User: A binder for L antigen family member 3 faces a surface where greasy side chains lie among acidic ones, across helices, strands and loops. How can a nanobody cover the first kind without burying the second unpaired?

Target: MATSHGSTNMQREPSVNHATGKLEFSLDVPFPSGREAAIALRSLSPDKEPRKGGITKEMTVTGNTLSVRWTAEEARILRVSVNSFMDHLSLVLETMEMFSSPFSQ

Starting nanobody: AVQLQASGGGFVQPGGSLRLSCAASGFFLKLYSMGWFRQAPGKEREFVSYISLSGSRTYYEDSVKGRFTISRDNSKNTVYLQMNSLRAEDTATYYCAAILPYYRSYGEEEYKYWGQGTQVTVSS

Advisor: Each design can be judged against the reference, meaning the best design so far. All structures and binding effects here are computed, and none is measured. Numbering runs sequentially along each chain rather than by an antibody scheme, and residues are the binder's unless called the target's.

User: The start has no reliable pose, so K30 in CDR1 and Y102 in CDR3 have no assignable partners. Does K30R+Y102V set it back?

Advisor: No, predicted binding improves, and this becomes the reference. R30 lies against target M86 and forms a salt bridge with target D87. V102 nestles against target F31, P32, E36 and M96, where a compact side chain may fit better. Neither substitution can be credited alone.

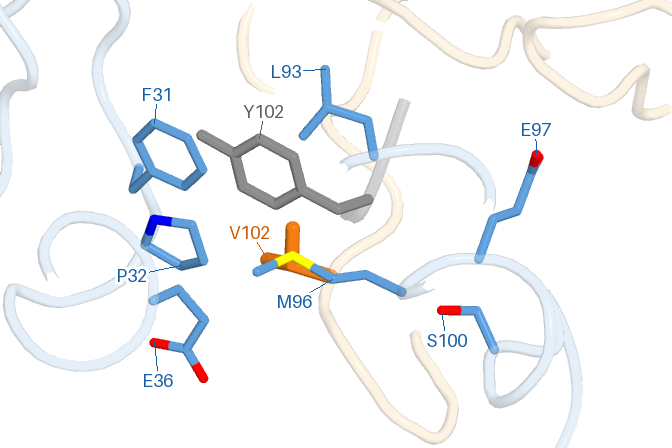
Y102V near target F31, P32, E36 and M96, with the old side chain gray, the new orange and target residues blue. Dashes in these pictures mark polar contacts in a single prediction; the text counts only contacts that most of the models share.

User: S52 in CDR2 grazes target E97, and V102 occupies that patch. Verdict on S52T+V102L?

Advisor: Detrimental, as modelled. T52 only brushes target E94 and E97. L102 keeps valine's partners and adds target E97, but binder L31 and L100 lose target L93. The longer leucine may displace its neighbours.

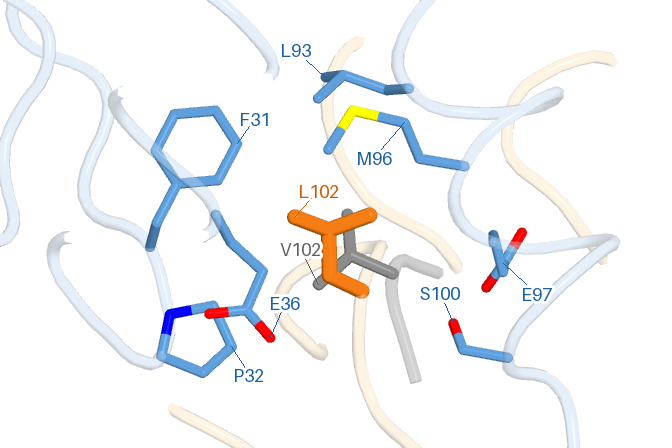
V102L among target F31, P32, L93 and M96.

User: Y103 rests on target P32 and makes a backbone hydrogen bond to target S100, while S105 skims the target's tail. Does Y103E+S105N attach better?

Advisor: No, it is predicted to attach less well. E103 keeps target P32 without the hydrogen bond, and N105 finds no lasting partner. Added negative charge may suit this acidic surface poorly.

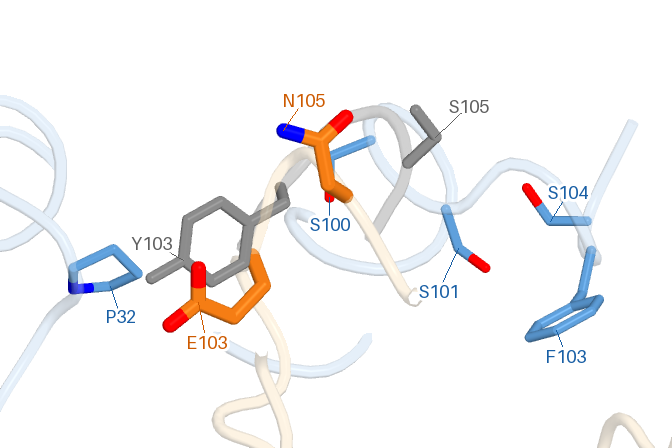
Y103E+S105N beside target P32, S100, S101 and F103.

User: L31 touches target M86, L89 and L93. Characterise the effect of L31I.

Advisor: Neutral: computed binding is about the same, and leucine stays. Isoleucine keeps those partners and adds target V29, so either shape seems to fit in this setting.

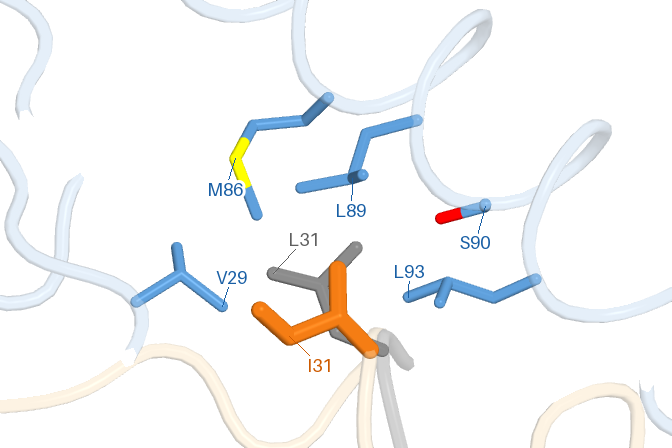
L31I against target V29, M86, L89 and L93.

User: R30 pairs with target D87. Y106 lies on target S101 and P102, bonding backbone to backbone with the former. Does R30P+Y106A undermine the reference?

Advisor: Yes, severely in the prediction, with no dependable pose left. Proline removes the charge and restricts the backbone, while alanine removes a ring. Either could be responsible.

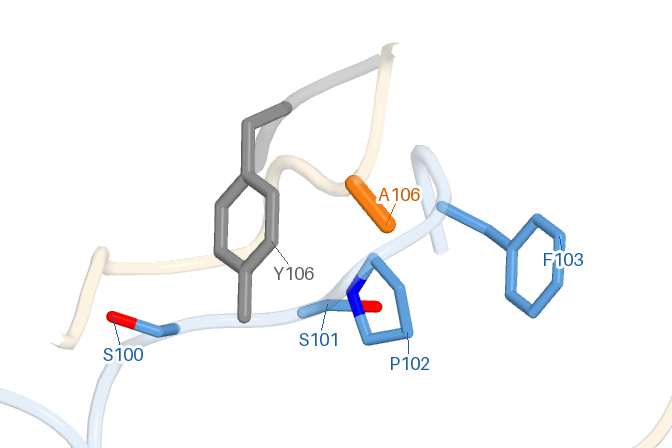
Y106A laid onto the earlier pose, near target S101 and P102.

User: Y59 touches target P102 and F103, and Y103 sits on target P32. Verdict on Y59F+Y103V?

Advisor: Neutral by prediction, so neither is kept. F59 retains target F103, V103 retains target P32, and binder L100 shifts toward target P30 and P32. Neither the hydroxyl at 59 nor the ring at 103 appears essential.

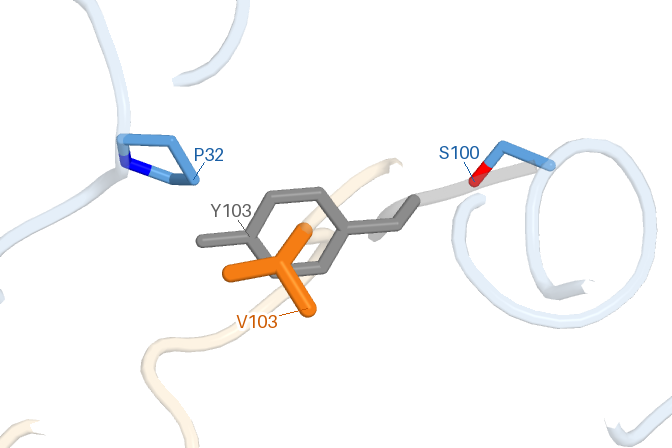
Y103V beside target P32 and S100.

User: R30 meets target M86 and D87. Does the binder attach better with R30A alone?

Advisor: No, its expected attachment is far weaker, and no trustworthy pose emerges. This isolates R30 as important, probably because its long chain covers the methionine while its charge pairs with the aspartate.

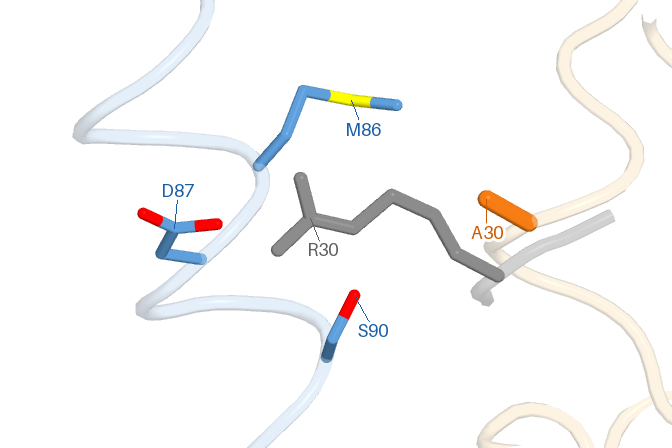
R30A near target M86, D87 and S90.

User: F28 sits against target Q11, F25 and M86, and S33 hydrogen-bonds to target E97. How would you characterise F28L+S33R?

Advisor: Strongly unfavourable for predicted binding. The binder cannot be placed reliably. Leucine may underfill the ring's space, or arginine may be too bulky for the serine's.

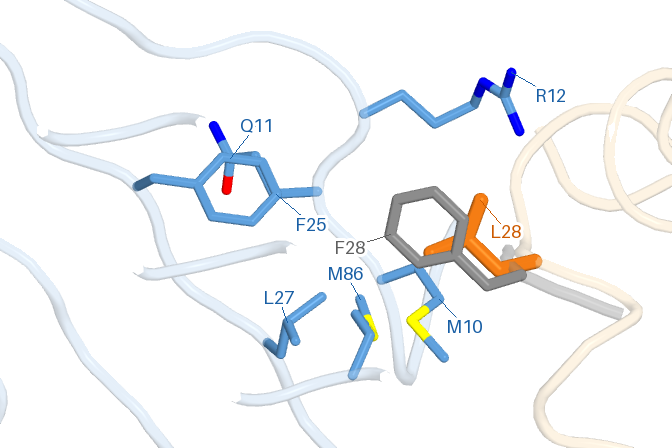
F28L among target Q11, F25, L27 and M86.

User: Y50 in CDR2 hydrogen-bonds to target E97 and touches target P102. Does Y50F undermine binding?

Advisor: No, it keeps pace in the model, though tyrosine stays. F50 holds target P102 without the hydrogen bond, suggesting that the hydroxyl adds little.

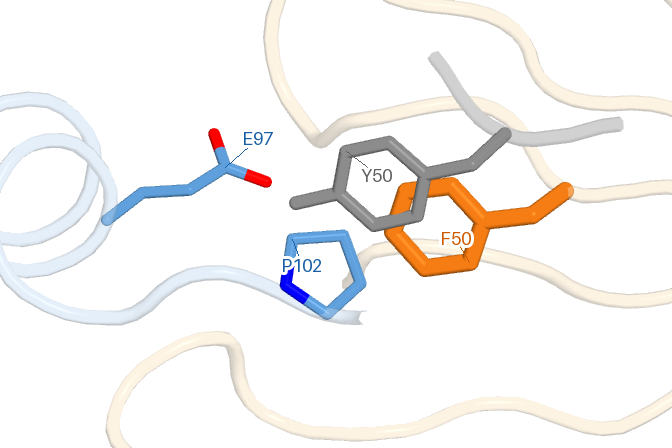
Y50F beside target E97 and P102.

User: S52 only just reaches target E97. Verdict on S52N?

Advisor: Beneficial, as computed, and it joins the reference. N52 and S56 both hydrogen-bond to target E94, L53 gains target S90, and P101 gains target L93, although S33 loses its bond to target E97. The amide probably reaches the acid better than serine or threonine can.

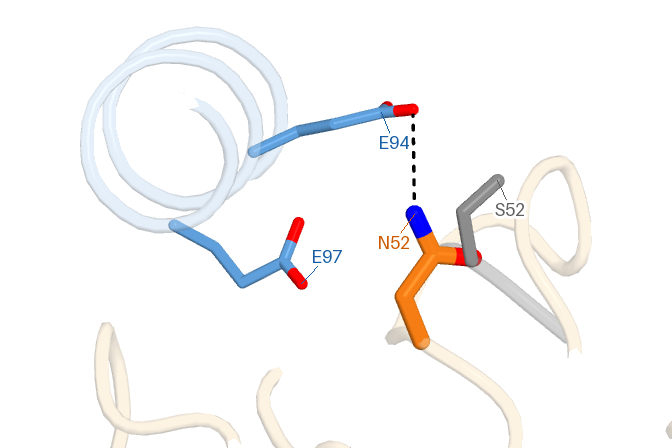
S52N near target E94 and E97.

User: R30 holds target M86 and D87, while R104 lies along target E97, S100 and P102. Is attachment better after R30S+R104K?

Advisor: No, it is predicted to be weaker. S30 has no salt bridge and merely grazes target M86 and S90, while K104 brushes target S100 and P102. Both replacements seem to lack arginine's reach.

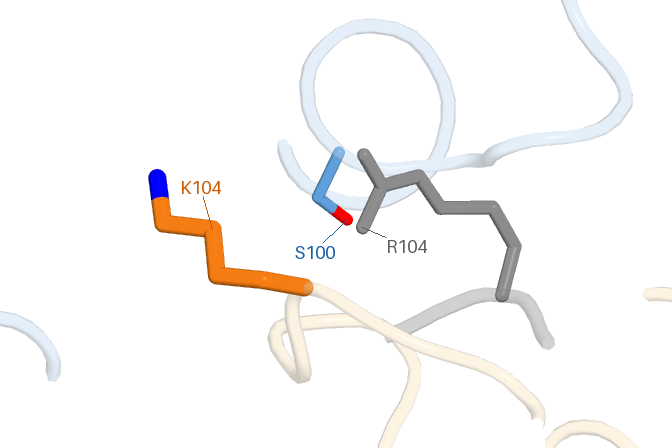
R104K near target S100, with the old binder laid onto the new pose.

User: F28 contacts target Q11, F25, L27 and M86, and L53 covers target S90, L93 and E94. Characterise F28H+L53K.

Advisor: Very unfavourable: modelled binding suffers greatly, with no credible pose. Both put polar groups against partly greasy patches, a cost that lysine's proximity to target E94 apparently fails to repay.

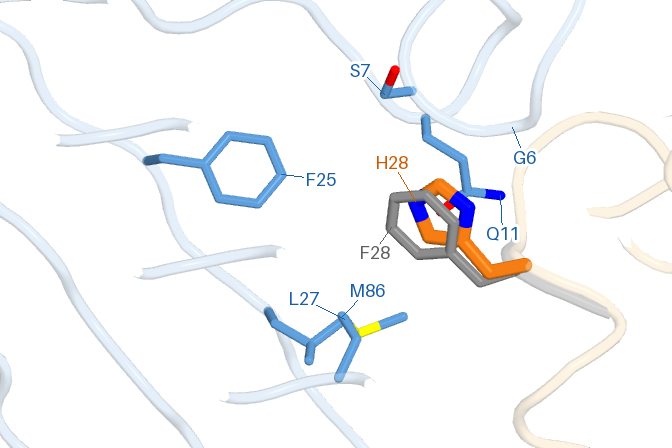
F28H laid onto the earlier pose, near target Q11, F25, L27 and M86.

User: With N52 in place, L31 still touches target M86, L89 and L93. Does L31I undermine this reference?

Advisor: Yes, predicted binding falls. I31 keeps the same partners, and binder R104 loses target P102, which hardly explains the result. A substitution tolerated in one background can cost something in another.

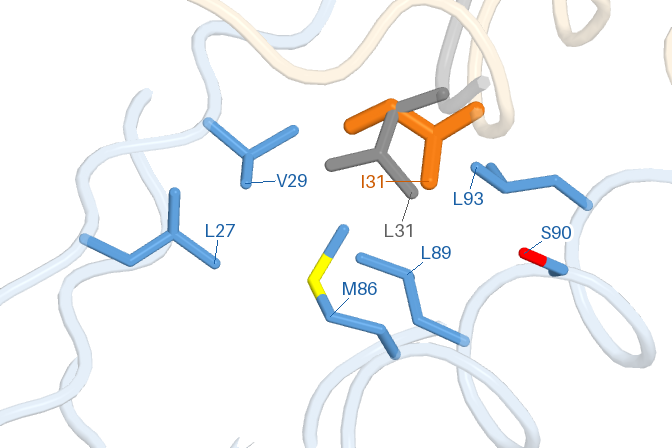
L31I among target L27, M86, L89 and L93.

User: L100 lies on target P30, F31 and P32, and Y103 also touches target P32. Verdict on L100Q+Y103A?

Advisor: Beneficial in the prediction, and both carry forward. Q100 keeps only target P30, and A103 skims target P32 and S100. Elsewhere, R30 gains a hydrogen bond to the backbone of target M86, as Y106 does to target S100. The pair may let the loops settle better despite thinner local packing.

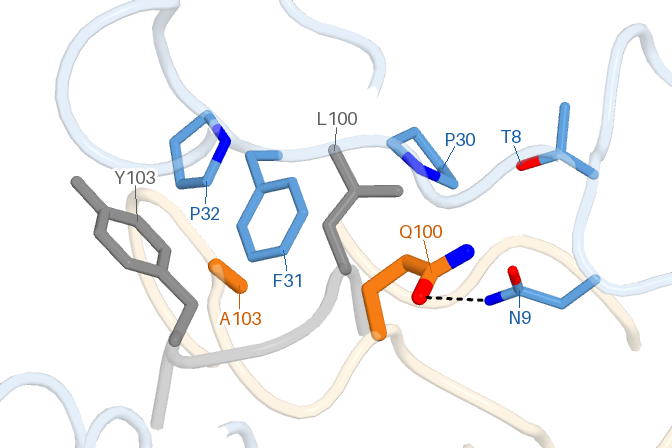
L100Q+Y103A beside target P30, F31 and P32.

User: Y32 hydrogen-bonds to the backbone of target T8 and rests on target N9, while Y59 meets target F103. Does Y32H+Y59R attach better?

Advisor: No, it is expected to attach far less well. Neither new residue keeps a stable contact, and CDR3 loses some of its own. The tyrosines probably secure the target's two terminal stretches, though their shares cannot be separated.

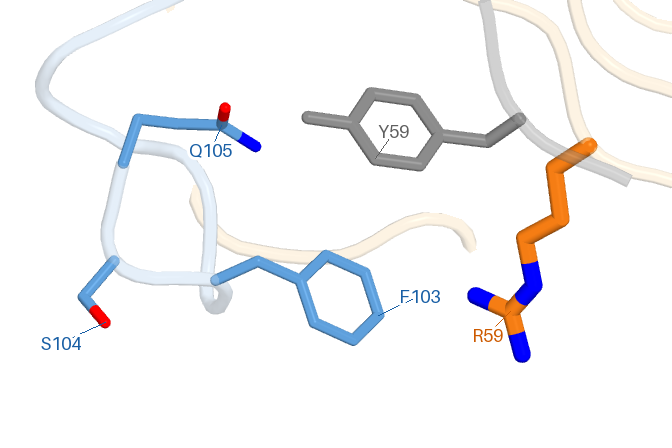
Y59R near target F103, S104 and Q105.

User: F28 bonds backbone to backbone with target N9 and nestles among target M10, Q11, F25, L27 and M86. Y113 grazes target T8. Characterise F28T+Y113L.

Advisor: Unfavourable: computed binding suffers. Neither replacement engages the target steadily, and R30 loses its bond to the backbone of target M86. Threonine is probably too small to replace the ring.

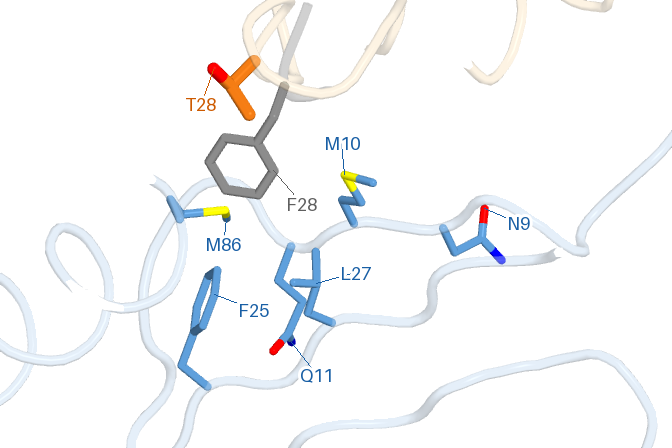
F28T among target N9, M10, F25, L27 and M86.

User: Which design comes out best overall?

Advisor: The one carrying K30R+S52N+L100Q+Y102V+Y103A. It is predicted to bind far better than the start, with a confidently modelled interface.

Final nanobody: AVQLQASGGGFVQPGGSLRLSCAASGFFLRLYSMGWFRQAPGKEREFVSYINLSGSRTYYEDSVKGRFTISRDNSKNTVYLQMNSLRAEDTATYYCAAIQPVARSYGEEEYKYWGQGTQVTVSS

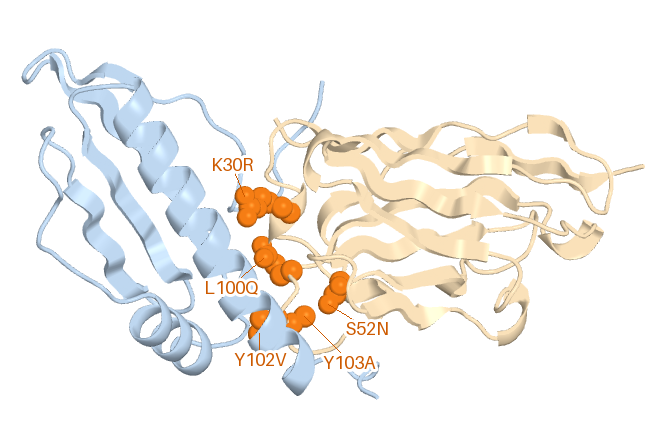
The whole final complex, with the target pale blue, the binder pale orange and side chains that differ from the start as orange spheres.

User: What does this target want from a binder?

Advisor: In CDR1, the predictions favor arginine at 30 for target M86 and D87, and leucine at 31 against target M86 and L89. They also favor phenylalanine at 28 beside target F25 and L27, and tyrosine at 32 by target T8 and N9, although those positions change only alongside others.

In CDR2, they favor leucine at 53 over target L93, surrounded by polar partners for the acids: S54 and S56 for target E94, and R57 for target E97. Asparagine at 52 helps, perhaps by arranging its neighbours, since its own bond is not evident in the final model. Aromatic rings at 47, 50 and 59 meet target F103.

In CDR3, they favor P101 and a compact V102 against target L93, R104 by target P32, and Y106 along the target's tail. Positions 100 and 103 need no large hydrophobic side chain.

The predictions argue against shortening R30 and, less certainly, against smaller or more polar residues at 28, extra bulk at 102, an acid at 103, or positive charges at 33, 53 and 59, however inviting the target's acids look.